Q: The target is a rhodanese domain-containing protein from Bacillota.

Target sequence: MKHKKIVFVCTGNTCRSPMAEAALKEELRKRKIRWYSVSSAGLRAKDGAPMSENSRRALQEAGIPVSETFASRRLTPKILSEAYAVVCMTEEQARLLAPAPNVTCMYALAGRDIPDPYGQGTDVYRATLRAIAECMPSVIRGLDIKNEK

Starting minibinder: QKELLELFFFVPPDATDEEAAEALKDFLELWAKLSDGPPDIFANIKVKLISKGSDGKTTYELTNKKTGKKKEAYAEAEPFGGYLIIDVTLLLN

In silico complex, binder last:
């Protein structure tokens, strides 16, 4: 039996979706929930780019583990078709992937879009991570994530 | 120098070629609204099927309605579950 794949999607896969990936991984670890894998991808990402330094810093300051091997990747049909759920950072991003039945967004699950912090200061990235982290209980409930296969 | 754009979108499994062309138009126009997208390239376009090969590969013609300039987009469809994935390649510039 394979792990259910949860994939966060933003545009570049360097700012928002890496923070969402890290935040959900940590929340699942704290709840001792297994049988899910968490990753991220970007609608216009280049493969192999590092996470934004501001995103890395925000995660470190929040005490959320930062993967030393993180590398950005483009969302592909294979990634999407194999995912249990794809969660876009904004409603507009999810509309690009409609009518795929396994695509949703932070707005649908938690009532808020996650705006792009790119090009802005460290305080904007911290606020973005806080917004993402506050959404994770709703993401867990909305995706019916359970401590069982 | 020339940039190749690869994208994909979904349609119902029974979508006609015309429905897929309209979905591609809608996808590109929505993409033009994203903050890092090429907003004017795909705003106000017409998409028309111009050929369909026996191997299932399809060519669409994109016309910019303001300038009249045309581009070709090459598409492949693959089924999965309850939807059809349309994988598209086109040349930017």
């Amino acid at each position: 039996m394979k792990h259910k794949k949860i994939v966060f999607v933003c545009t570049g896969n360097t700012c928002r979706s890496p923070m969402a990936e890290a935040a959900l991984k940590e929340e699942l670890r704290k709840r001792k929930i297994r049988w899910y894998s968490v990753s991220s991808a970007g609608l216009r990402a280049k493969d192999g780019a590092p996470m934004s330094e501001n995103s890395r810093r925000a995660l470190q300051e929040a005490g959320i583990p930062v993967s030393e091997t993180f590398a950005s990747r483009r969302l592909t049909p294979k990634i999407l078709s194999e995912a249990y759920a794809v969660v876009c950072m904004t409603e507009e991003q999810a509309r690009l992937l409609a009518p795929a039945p396994n695509v949703t967004c932070m707005y649908a699950l938690a009532g808020r879009d996650i705006p792009d912090p790119y090009g802005q200061g460290t305080d904007v990235y911290r606020a973005t991570l806080r917004a993402i982290a506050e959404c994770m209980p709703s993401v867990i409930r909305g995706l019916d994530i359970k401590n069982e296969k | 120098q020339k940039e190749l754009l690869e994208l994909f979108f979904f349609v119902p499994p029974d979508a006609t070629d015309e429905e897929a062309a309209e979905a591609l138009k809608d996808f590109l126009e929505l993409w033009a609204k994203l903050s890092d997208g090429p907003p004017d390239i795909f705003a106000n376009i017409k998409v028309k099927l111009i050929s369909k090969g026996s191997d299932g590969k399809t060519t669409y013609e994109l016309t910019n309605k303001k300038t009249g300039k045309k581009k070709e987009a090459y598409a492949e469809a693959e089924p999965f579950g309850g939807y059809l994935i349309i994988d598209v390649t086109l040349l930017l510039n």

A: All structures and outcomes here are computed predictions, with no experimental confirmation.

Q: The first trial combines W31F, in the binder's first helix, with L34V in the following loop. How does it fare?

A: It comes out behind the starting design, which remains the baseline. W31 originally rests against the target's R44 and L96, and L34 also meets L96. The smaller pair may cover L96 less well, but the variant has no reliable pose to confirm that.

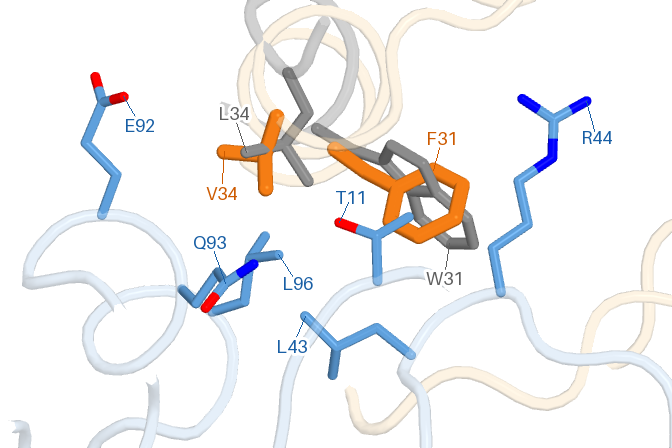
W31F and L34V near target R44 and L96, with old side chains gray, new ones orange and target residues blue. Dashes in these pictures mark polar contacts in a single prediction; only those that persist from model to model count as bonds in the text.

Q: What about L30V in that helix, with D36P in the loop?

A: The pair falls far behind in the prediction. L30 lies against target R95 and L96, and D36 against target T11, while their replacements cannot be placed confidently. Valine has less reach and proline restricts the backbone, so either could be responsible.

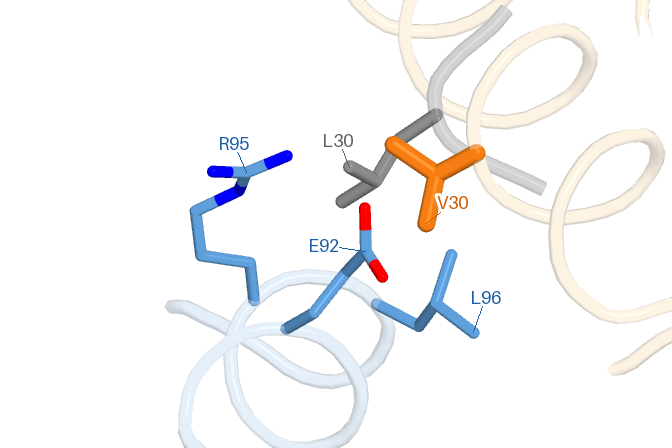
L30V beside target E92, R95 and L96.

Q: And D36E alone?

A: It comes out behind. Glutamate keeps the charge but adds a carbon, which may spoil the fit beside target T11, though its position is uncertain.

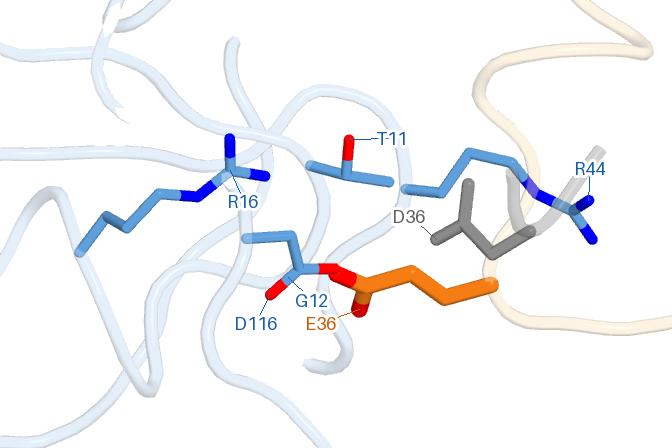
D36E near target T11, R16 and D116.

Q: What does V11N do in the binder's first strand?

A: It puts the design behind, with no dependable pose. V11 has no consistent contact with the target, so contacts don't explain this.

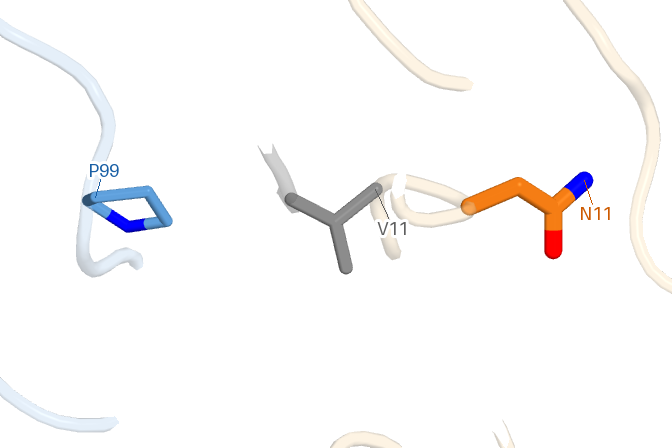
V11N overlaid on the baseline pose near target P99.

Q: How does F27R fare in the first helix?

A: It lands far behind. F27 sits against target L96, and a charged side chain probably suits that hydrophobic partner poorly. Where the arginine goes is unresolved.

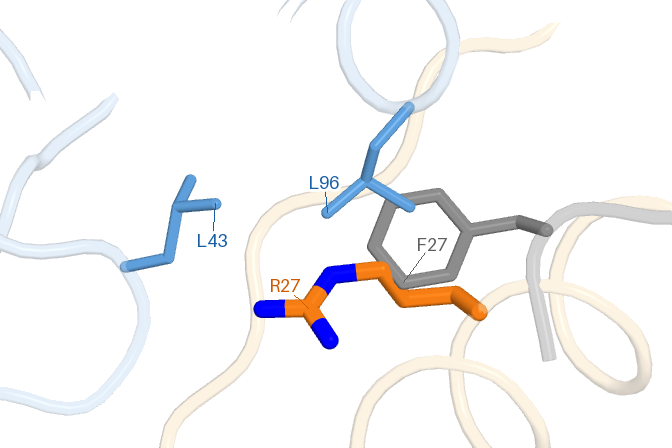
F27R with target L43 and L96.

Q: And W31Y?

A: The prediction puts it behind and leaves the pose unsettled. Tyrosine is aromatic too, but its polar hydroxyl may be unwelcome where tryptophan meets target R44 and L96.

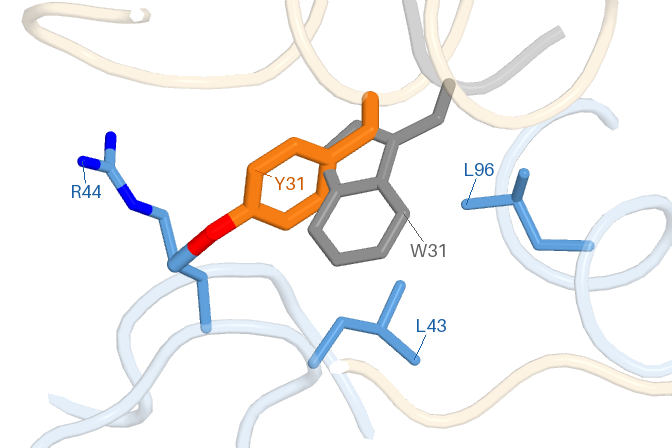
W31Y with target L43, R44 and L96.

Q: What about F27H?

A: It comes out behind, without a trustworthy pose. Histidine keeps a ring but, like arginine, is more polar than phenylalanine, suggesting that target L96 prefers a nonpolar neighbor here.

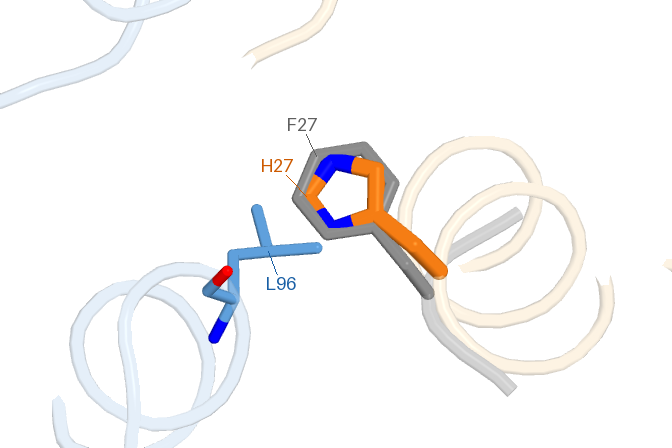
F27H beside target L96.

Q: How does W31M compare?

A: It falls behind. Methionine is hydrophobic but flexible, and may lack the flat face that a ring offers target R44 and L96. Its own contacts are uncertain.

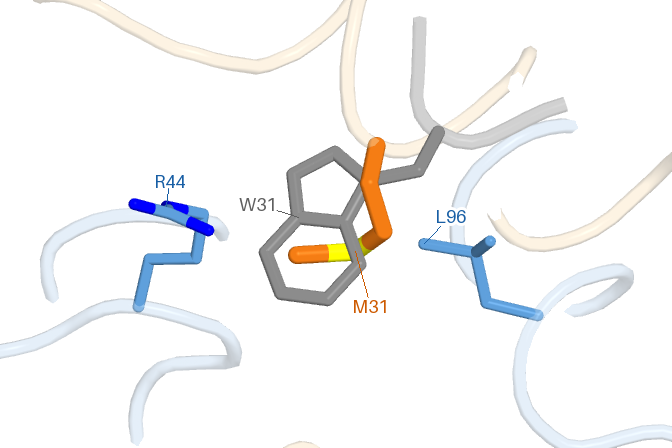
W31M near target R44 and L96.

Q: What happens with E3L, in the first strand?

A: This variant ends up behind and cannot be placed reliably. E3 only grazes target R44. Losing a negative charge near that arginine might matter, but so faint a contact explains little.

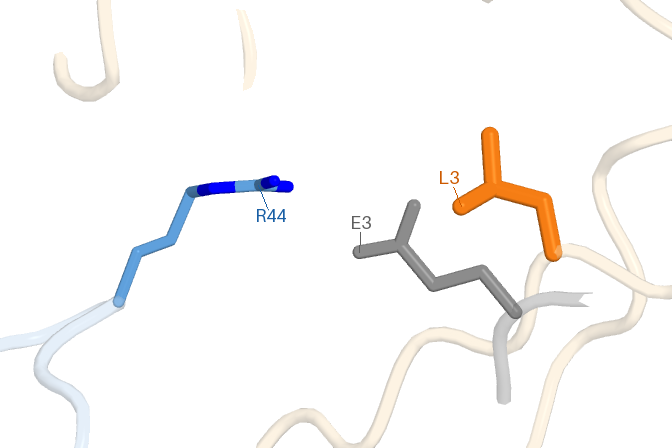
E3L overlaid on the baseline pose near target R44.

Q: And E78D with F80L, in the fourth strand?

A: Together they come out far behind. In the baseline, E78 brushes target P77 and F80 leans on target S81. Smaller side chains may fall short of that helix, but the new pose is unclear and neither mutation is isolated.

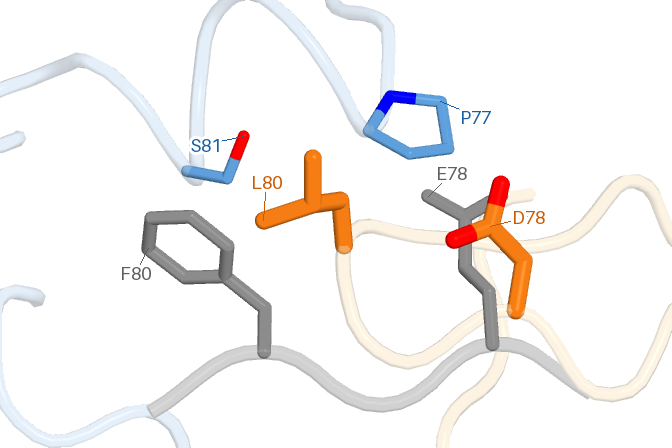
E78D and F80L overlaid on the baseline pose near target P77 and S81.

Q: What does S35D do, in the loop after the first helix?

A: It comes out far ahead and becomes the baseline. Serine only skims target D116, whereas aspartate forms a salt bridge with target R16. It also lies against the negatively charged D116, so the attraction to R16 presumably outweighs that repulsion.

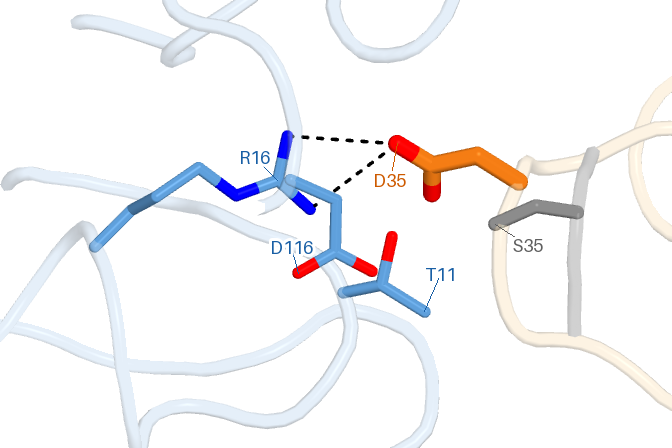
S35D with target T11, R16 and D116.

Q: On that baseline, how do L30Q and F80N fare?

A: They fall behind. L30's contact with target L96 fades to a light touch on R95 and L96. F80 rests on target L80 and S81, while N80 merely brushes P77 and S81. Binder Y83 and I85 also lose target P99 and P77, respectively, although binder D36 gains a hydrogen bond to T11 and E78 reaches P77. Reduced hydrophobic packing is a plausible cause.

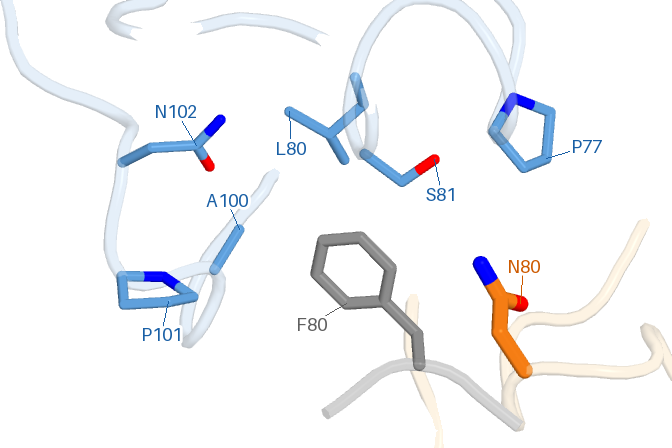
F80N near target P77, L80 and S81.

Q: What about F10Q, in the first strand?

A: It drops far behind in the prediction, leaving no clear pose. F10 covers the target's L80, L97, P99 and A100, a nonpolar patch that probably offers little to glutamine's amide.

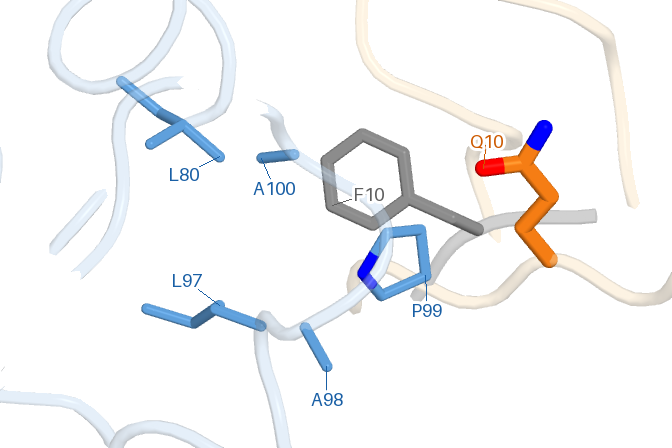
F10Q with target L80, L97, P99 and A100.

Q: And D87N, in the fifth strand?

A: That comes out ahead and is carried forward. The mutation removes a negative charge, but both residues only graze target P77, so the contacts don't account for the gain.

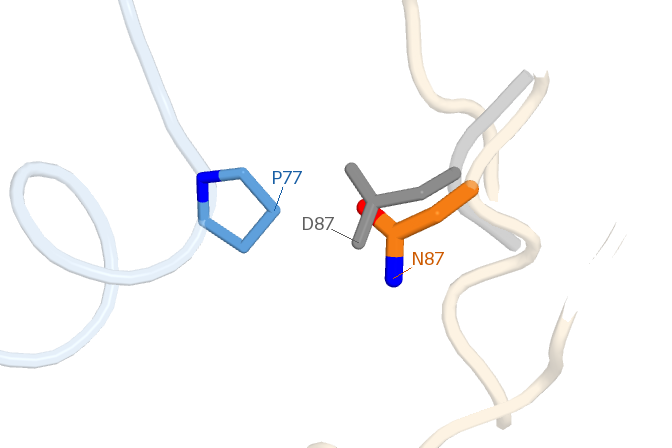
D87N near target P77.

Q: How does L30R fare with the loop mutation P38L?

A: The pair moves ahead, and both join the baseline. R30 meets target L96 as leucine does, perhaps through its long hydrocarbon stem, and L38 keeps proline's contact with target R44. Unchanged partners leave the gain unexplained, and neither mutation can take sole credit.

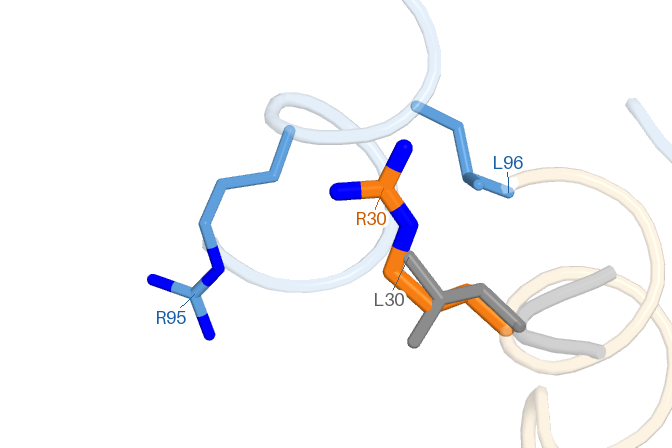
L30R beside target R95 and L96.

Q: What happens when F10L is combined with W31F?

A: The design comes out ahead, and both are kept. L10 retains target P99 and A100 but gives up L80, L97 and A98. Unlike glutamine, it stays nonpolar. F31 loses W31's hydrogen bonds with target L43 and R44, but nestles among T11, L43, R44 and L96.

Nearby, binder L7 gains target R44 and binder D36 hydrogen-bonds to T11, while binder A32 loses its backbone bond to R44 and L34 leaves T11 and L43. This rearrangement may improve the fit. W31F also belongs to the first trial's losing pair, so its value may depend on its surroundings.

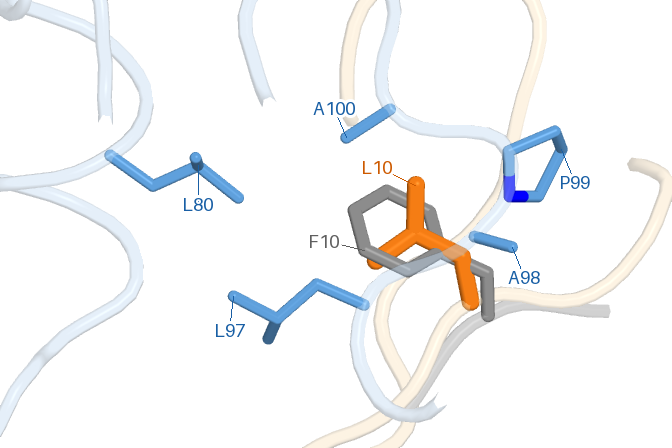
F10L with target L80, L97, A98, P99 and A100.

Q: And K48R, in the second strand?

A: It comes out about level, so the baseline stands. Neither side chain makes lasting contact with the target, and the charge is unchanged.

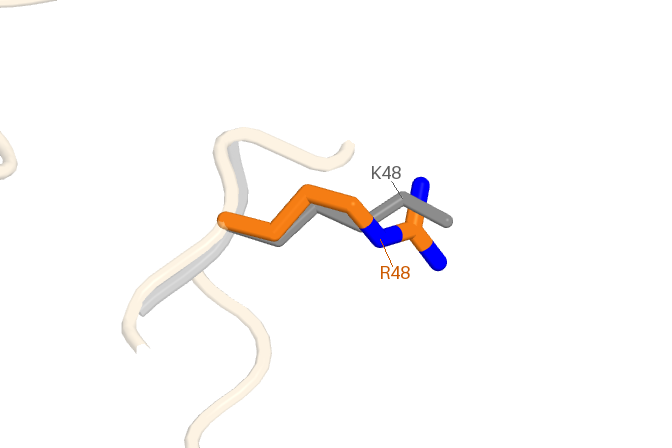
K48R, with no target residue close enough to draw.

Q: Which design is best overall?

A: The one carrying F10L, L30R, W31F, S35D, P38L and D87N. It comes out far ahead of the start, with a confidently predicted interface.

Final sequence: QKELLELFFLVPPDATDEEAAEALKDFLERFAKLDDGLPDIFANIKVKLISKGSDGKTTYELTNKKTGKKKEAYAEAEPFGGYLIINVTLLLN

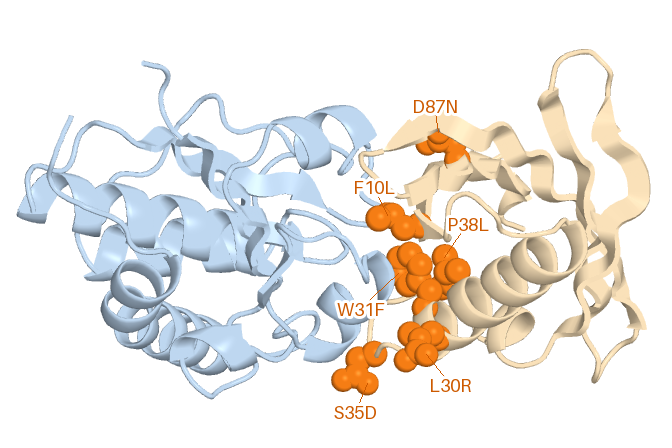
The final complex, with the target pale blue, the binder pale orange and mutated side chains as orange spheres.

Q: What does this target want from a binder?

A: The predictions favor broad nonpolar coverage. Binder F8, never varied, lies against target L75, T76, P77, L80 and L97. Position 10 suits leucine or phenylalanine facing target P99 and A100. Binder F27 and F31 both meet target L96, and position 31 appears to prefer a largely nonpolar aromatic ring. Binder F80, Y83 and I85 extend the coverage over target P77, L80, S81 and P99.

Around these contacts, the predictions favor acids facing the target's basic residues: binder E3 pairs with K46, E6 with R74, and a loop aspartate with R16. S35D gives the largest step forward, yet D36 holds that salt bridge in the final design, so both aspartates seem worth keeping. Binder R30 is tolerated, although it ends up near the like-charged target R95.

The predictions disfavor polar replacements at binder positions 10 and 27, tyrosine or methionine at 31, and glutamate at 36. E3L and V11N also fall behind despite little target contact. Valine or glutamine at 30 and smaller residues at 80 deserve caution, though that evidence comes only from paired mutations.